# An antibody interface on a YopX domain protein

A lysine sat beside a tyrosine in a loop of the target, the YopX protein domain-containing protein from Bacillales, and offered its positive charge to two aspartates of an antibody Fv. All structures and outcomes described here came from computational prediction, and none from experiment.

Target sequence: MIKNGNYCIFKGEEYEMTEDMDGNLLILTDNPLSIKEGFIDRFNSKVFSKIVTPHEITNCYSIRTKGKLDGKVVNISKETTDQYYIGTSDSIIAQELGLEQTDKYYYDKWIPKDQVEVFEEKIDIKF

Starting Fv: VH: EVQLVESGGGLVQPGGSLRLSCAASGFPFILFDMNWVRQAPGKGLEWVGFIGNEFNGGTTEYSTSVKGRFTISRDNSKNTLYLQMNSLRAEDTAVYYCARTRGGYILAFWGQGTLVTVSS VL: DIQMTQSPSSLSASVGDRVTITCRASSSIDYVHWYQQKPGKAPKLLIYDTSTLKSGVPSRFSGSGSGTDYTLTISSLQPEDFATYYCQQDDYYPWTFGQGTKLEIK

This is the structural model for those sequences.
Amino acid sequence: MIKNGNYCIFKGEEYEMTEDMDGNLLILTDNPLSIKEGFIDRFNSKVFSKIVTPHEITNCYSIRTKGKLDGKVVNISKETTDQYYIGTSDSIIAQELGLEQTDKYYYDKWIPKDQVEVFEEKIDIKF
Amino acid sequence: EVQLVESGGGLVQPGGSLRLSCAASGFPFILFDMNWVRQAPGKGLEWVGFIGNEFNGGTTEYSTSVKGRFTISRDNSKNTLYLQMNSLRAEDTAVYYCARTRGGYILAFWGQGTLVTVSS
Amino acid sequence: DIQMTQSPSSLSASVGDRVTITCRASSSIDYVHWYQQKPGKAPKLLIYDTSTLKSGVPSRFSGSGSGTDYTLTISSLQPEDFATYYCQQDDYYPWTFGQGTKLEIK
């Protein structure tokens, strides 16, 4: 399983963390019982969210799944049985690996799993 | 709330140097690209450059008007963005804004700016 | 470099008027963002990705366009809308702004 996300502890439990367009911190859950604790379905998606302040959260961290290919480090976003979807925002790495531009500042492509050494990168987040 | 507060502006002679700071708070600074944008008095906006976040290797890009003279850096332990300005010219006189994108583009959050005056 | 040219450079209008500001890129781009700036203040994002209103922006603001030609429209001008407006592209480095359109009360 590919893990990519930002996380924090709110009231002793781990939540995925993001922001809205205004820069407010959001914590997310798919648990509908969270409505009793002030979460709401802001996006009509059955994903419930709560706005929090930096003082309400602790132990924040980011996890990114990375791959090493031909001495280059790339992001890994998804997988099939035999392939990884690798990507980078670095145009030099993209050119060297033959990646296609698929977004404004991003290049990616499917690659066989046997060409990629996978690892996780964990970075502590400080407010 | 996202907050960006610039400091370090002032009067400097042509050929001189100045370092600007931008104190960031209210968001996880290390995850975001940071930008400098300037505005000469009575003129329009000019993007100065940016420095990337941890996940894009901290890369920098600069406008052609400042490349080679200005250096953007950041200290993620202090949630602070810097602009080192060298070889200053009269045309560098401007209000300098710290700005943050939403993700990798769209300058959605701005500080209030700090004035740099380059004059003899 | 992509040059962004706004038209008009200045405009006088009355409360209630419909106002259109255009922005032309020197070569094709995918998206334009629009900013409002009042004197002594930092720019404020109004519209991103050509047509999407930022949260809290009144629905009288709209954006459209593609390729090289983009527009900002204010359907019924209000007193608080008198400001300078900038378009901006971030498809290619260096990121560039239009020269600005000053919207003044008539």

Residues are numbered sequentially along each chain, not by an antibody scheme. At the start, light-chain CDR-L3 met that loop at target Lys104 and Tyr105. Heavy-chain CDR-H2 lay against target strand residues Ser62, Arg64 and Ile123, while both antibody chains shared a patch around target Glu19, Met21 and Asp22. Each mutant was compared with its parent, the best design up to that point.

## CDR-L3 and the heavy-chain contact loops

The first mutant carried light-chain Tyr92Pro, replacing a tyrosine that only grazed target Tyr105. It scored below the parent and was set aside. It could not be placed reliably on the target. Proline restricts the backbone and lacks an amide hydrogen, so it may have distorted a loop whose neighboring residues held target Lys104 and Tyr105.

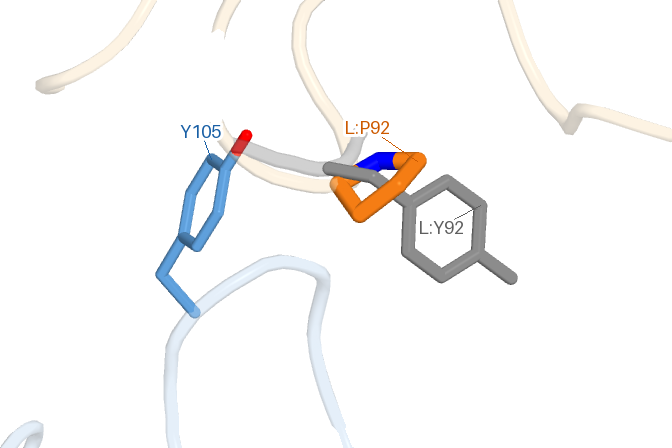
Light-chain Tyr92Pro is overlaid on the parent's pose near target Tyr105, with the old side chain gray, the new one orange and the target blue. In every panel, a dashed line is a polar contact in that particular model; the description keeps to bonds found in a majority of the models.

Heavy-chain Pro28Tyr and Phe55Asp came next, together with light-chain Asp90Glu. The proline had rested on target Phe127, and the phenylalanine on target Ser62, Arg64 and Ile123. The aspartate had formed a salt bridge with target Lys104 and a backbone hydrogen bond to target Tyr105. Predicted binding was weaker, and the parent stayed. No dependable bound structure emerged, and this mutant alone could not show which substitution was responsible.

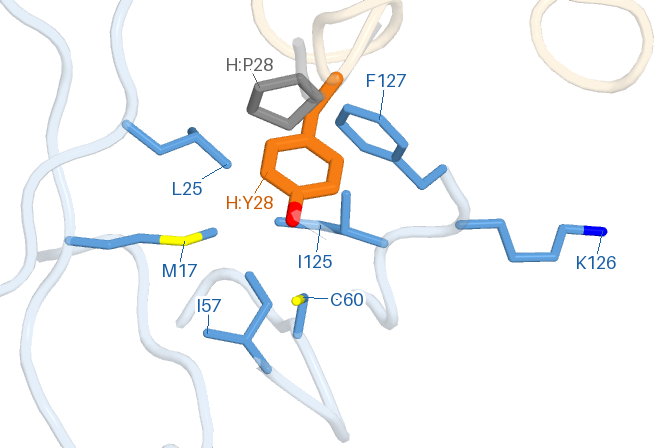
Heavy-chain Pro28Tyr is shown with target residues including Ile125, Lys126 and Phe127.

Light-chain Asp90Glu was then tried alone, altering the same partner of target Lys104 and Tyr105. The substitution was predicted to be damaging and was dropped. The binding mode was again uncertain. Glutamate keeps the charge but adds a methylene, which suggested that a longer side chain fitted poorly here.

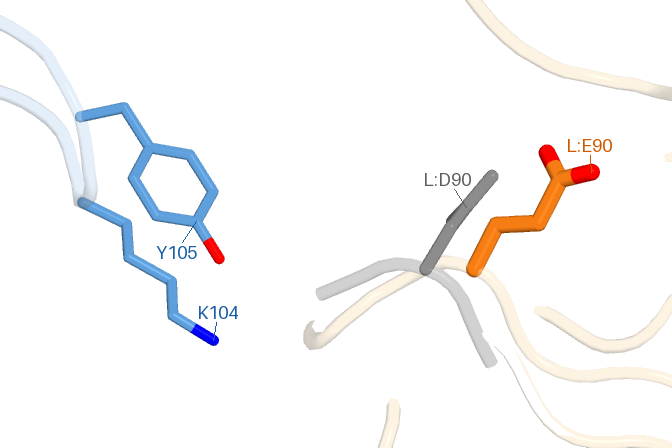
Light-chain Asp90Glu is shown beside target Lys104 and Tyr105.

## CDR-H2, CDR-H1 and the target strands

Heavy-chain Phe55His exchanged the ring that lay against target Ser62, Arg64 and Ile123. This mutant was predicted to bind more tightly and became the parent. Histidine kept those contacts and added hydrogen bonds to target Ser62 and Glu121, plus a backbone hydrogen bond to target Lys66. Heavy-chain Ile30 and Leu31 also settled against target Ile123 and Ser62, respectively. This largely polar surface probably suited a ring that could both pack and form hydrogen bonds.

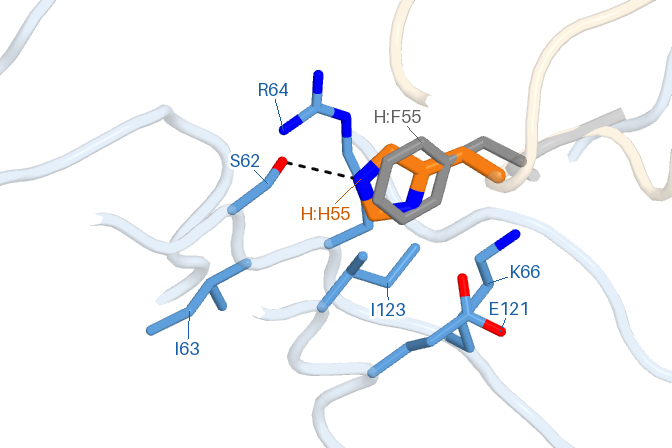
Heavy-chain Phe55His is shown among target Ser62, Ile63, Arg64, Lys66, Glu121 and Ile123.

In CDR-H1, heavy-chain Asp33Asn neutralized a residue with no persistent target contact. The mutant scored below the parent and was not kept. Its position on the target was unresolved, and direct contacts did not explain the loss.

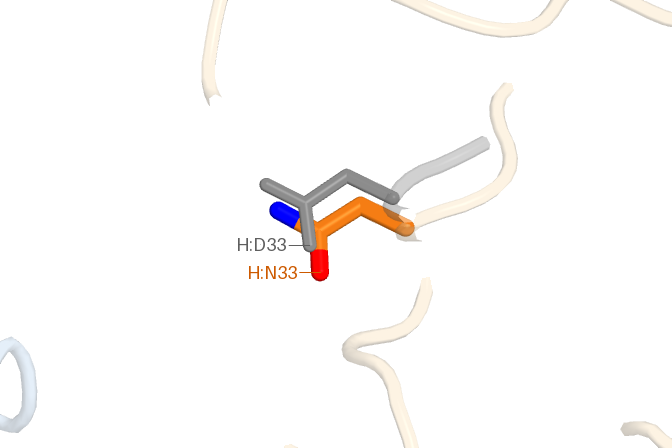
Heavy-chain Asp33Asn is shown with no target residue near enough to draw.

Heavy-chain His55Lys replaced the histidine that packed on the strands and bonded to target Ser62, Glu121 and Lys66. Predicted binding was far weaker, so histidine stayed. No reliable complex was obtained. A plausible reading is that lysine gave up the ring's hydrogen-bond geometry while bringing a positive charge close to target Arg64 and Lys66.

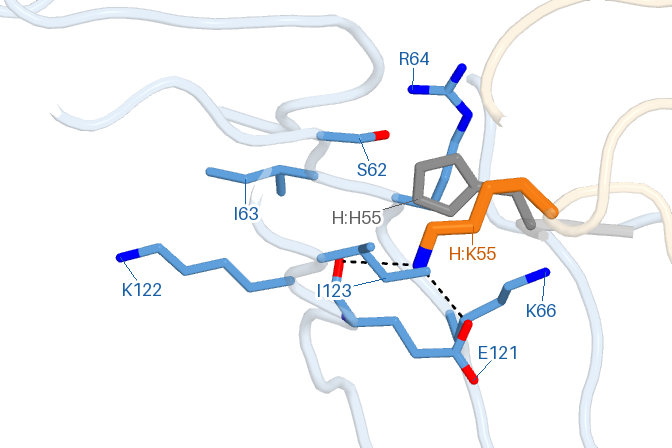
Heavy-chain His55Lys is shown with target residues including Ser62, Arg64, Lys66 and Glu121.

## Around target Lys104, Tyr105 and Ile123

Light-chain Tyr31Glu changed a CDR-L1 tyrosine that had no lasting contact with the target. It was predicted to be advantageous and was carried forward. The glutamate formed a salt bridge with target Lys104, joining light-chain Asp90 and Asp91. The gain likely came from giving an unengaged position a charge complementary to the nearby lysine.

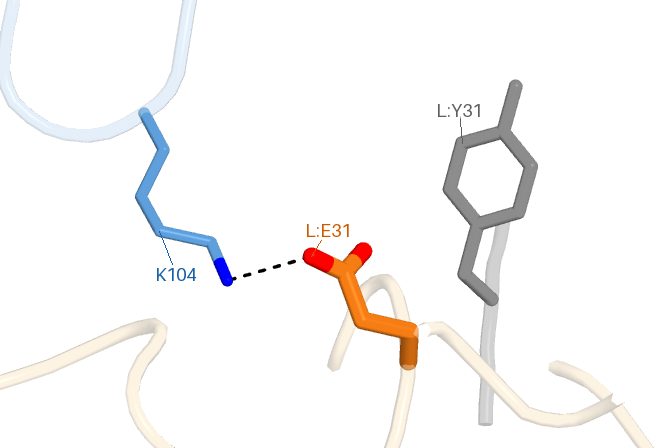
Light-chain Tyr31Glu is shown beside target Lys104.

Light-chain Tyr93Val replaced an aromatic residue that leaned on target Tyr105. The mutant was predicted to bind more weakly, leaving the parent in place. Valine still touched target Tyr105 and added a backbone hydrogen bond to it, while heavy-chain Pro28 reached target Ile125. These contacts did not account for the decline, although a short, branched side chain may have covered the target ring less well.

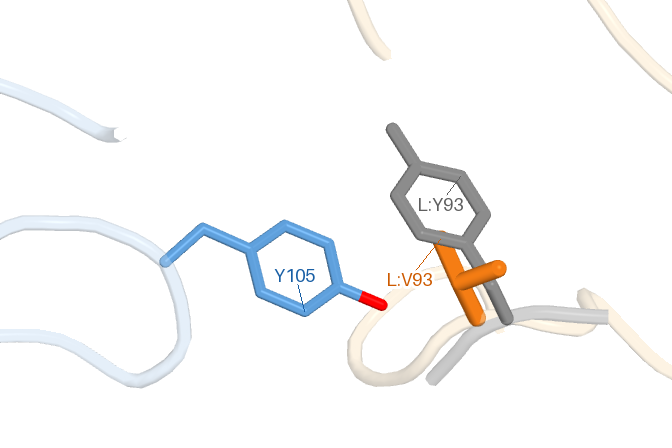
Light-chain Tyr93Val is shown beside target Tyr105.

The next mutant combined heavy-chain Ile30Val and Glu54Gln with light-chain Tyr93Arg. Both heavy-chain residues had touched target Ile123, and the tyrosine had touched target Tyr105. The combination scored above the parent, and all three substitutions were kept. Each new residue retained its predecessor's partner, and heavy-chain Pro28 gained contact with target Ile125. Arginine can lie across an aromatic ring, and glutamine may be easier than glutamate to bury beside isoleucine, but no single substitution could be credited.

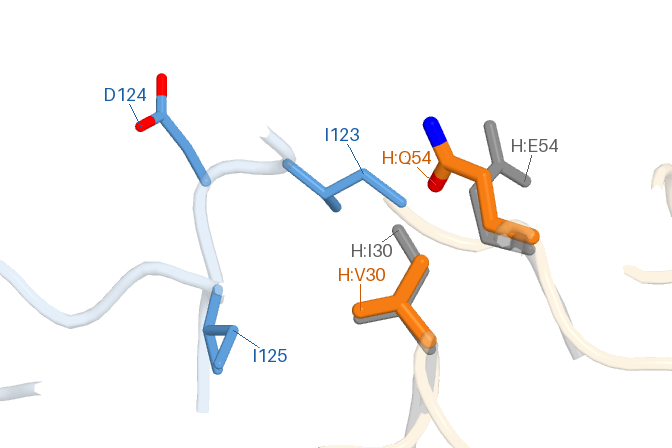
Heavy-chain Ile30Val and Glu54Gln are shown near target Ile123, Asp124 and Ile125.

## Along CDR-H2 and CDR-L3

Heavy-chain Gly52Ala added a methyl group at a position with no consistent target contact. Predicted binding was stronger, and this mutant became the parent. Alanine did not engage the target either, but heavy-chain Tyr105 now met target Tyr105. The effect was presumably indirect, perhaps because alanine narrowed the conformations available to CDR-H2.

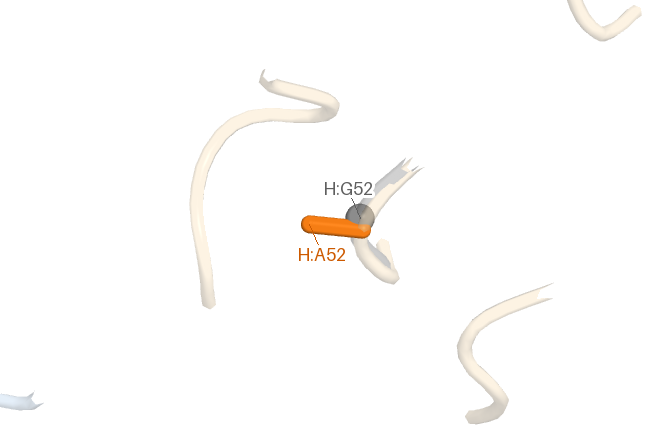
Heavy-chain Gly52Ala is shown with no target residue within drawing distance.

Heavy-chain Asn56Asp put a charge on a residue that only brushed target Ser89. It was predicted to be tolerated, with no clear gain, so asparagine remained. Aspartate made the same marginal contact, probably too slight for the charge to matter.

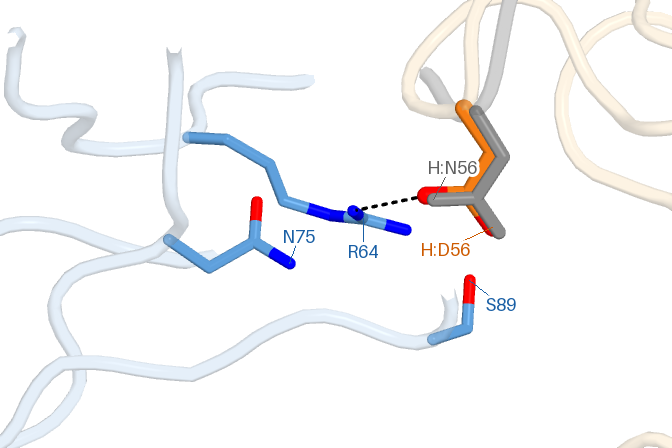
Heavy-chain Asn56Asp is shown with target Arg64, Asn75 and Ser89.

Light-chain Asp90Ser removed an acid that paired with target Lys104 and made a backbone hydrogen bond to target Tyr105. The mutant scored about level with the parent and was not adopted. Serine lost the salt bridge but kept the backbone bond, and light-chain Trp95 gained packing against target Tyr105. Light-chain Glu31 and Asp91 may by then have supplied enough negative charge. Read alongside Asp90Glu, this suggested that compactness mattered more than charge here, although the two mutants had different parents.

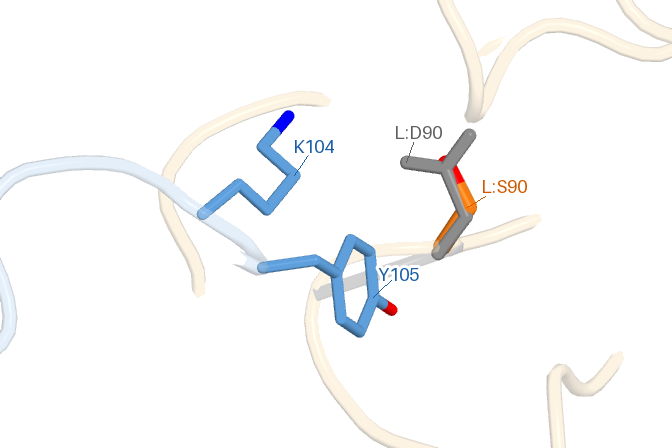
Light-chain Asp90Ser is shown beside target Lys104 and Tyr105.

Heavy-chain His55Asp exchanged the residue that bonded to target Ser62, Glu121 and Lys66 and also lay against target Arg64 and Ile123. Predicted binding was essentially unchanged, and histidine was retained. Aspartate still touched target Arg64 and formed a salt bridge with target Lys66, but sat near the like charge of target Glu121. Heavy-chain Asn56 gained a hydrogen bond to target Ser89, while heavy-chain Leu31 and Gln54 lost contact with target Ser62 and Ile123, respectively. Gains and losses apparently balanced, consistent with a site that accepted compact polar residues.

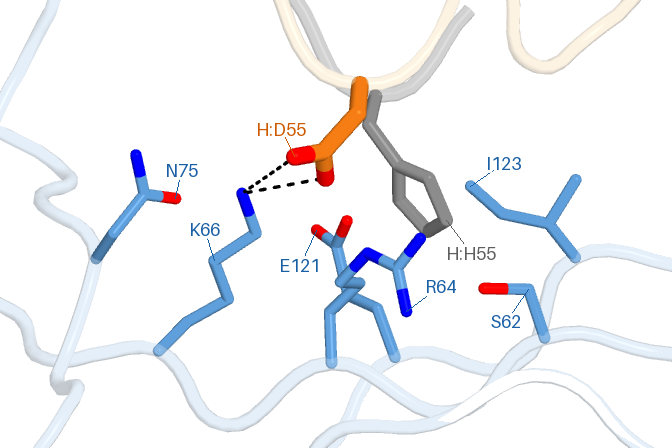
Heavy-chain His55Asp is shown among target Ser62, Arg64, Lys66, Asn75, Glu121 and Ile123.

## CDR-H3 and target Met21

Heavy-chain Arg102Ala shortened a side chain that rested on target Met21. The mutant was predicted to bind more tightly and was kept. Alanine still touched the methionine, and heavy-chain Ile106 joined it. Farther away, heavy-chain Leu31 reached target Ile123, and heavy-chain His55 reached target Ile63. Heavy-chain Val2, Val30 and Asn79 lost their respective contacts with target Gly23, Ile123 and the Lys126 backbone. Removing a bulky charge that formed no salt bridge with the target may have let the loop close around the hydrophobic methionine.

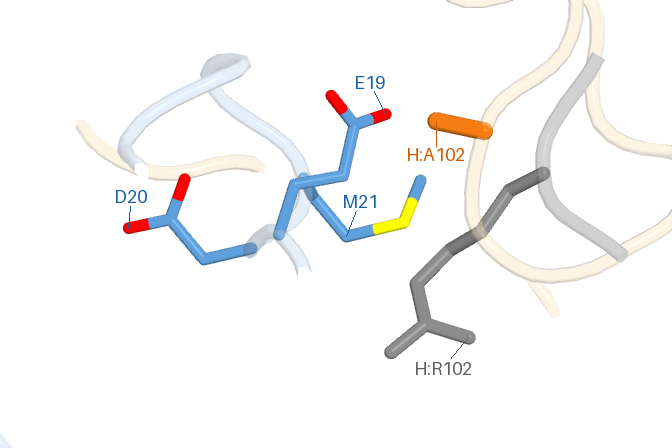
Heavy-chain Arg102Ala is shown near target Glu19, Asp20 and Met21.

## The whole interface

This last mutant was the best design overall and scored far above the start. It carried heavy-chain Ile30Val, Gly52Ala, Glu54Gln, Phe55His and Arg102Ala, with light-chain Tyr31Glu and Tyr93Arg, and its interface was modelled with confidence.

Final Fv: VH: EVQLVESGGGLVQPGGSLRLSCAASGFPFVLFDMNWVRQAPGKGLEWVGFIANQHNGGTTEYSTSVKGRFTISRDNSKNTLYLQMNSLRAEDTAVYYCARTAGGYILAFWGQGTLVTVSS VL: DIQMTQSPSSLSASVGDRVTITCRASSSIDEVHWYQQKPGKAPKLLIYDTSTLKSGVPSRFSGSGSGTDYTLTISSLQPEDFATYYCQQDDYRPWTFGQGTKLEIK

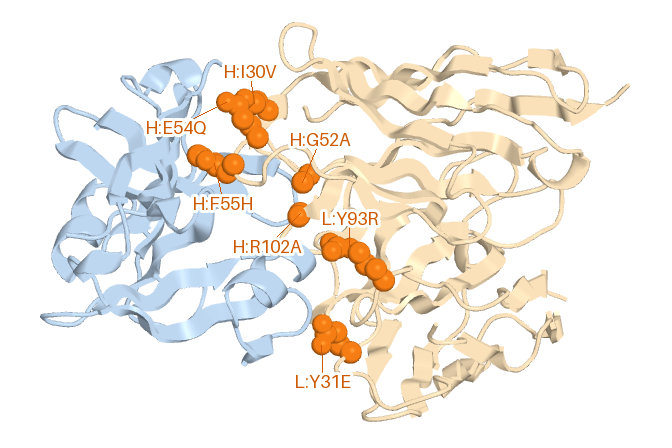
The final complex is shown with the target pale blue, the antibody pale orange and the side chains that differ from the start as orange spheres.

The predictions favored acidic partners for target Lys104, supplied by light-chain Glu31, Asp90 and Asp91, although serine could stand in at position 90. Against target Tyr105, they favored tyrosine over valine at light-chain position 93, and accepted arginine as part of a combination. On the target strands they favored a compact polar residue, histidine or aspartate, at heavy-chain position 55, with alanine nearby at 52. Beside target Met21 they preferred a small nonpolar residue at heavy-chain position 102. Salt bridges from heavy-chain Arg100 to target Glu19 and from light-chain Lys54 to target Asp22 appeared in both the starting and final designs, but were never tested.

The predictions argued most strongly against lysine at heavy-chain position 55. They also disfavored proline at light-chain 92, glutamate at light-chain 90 and asparagine at heavy-chain 33, so neither a conservative substitution nor a lack of target contact made a change safe.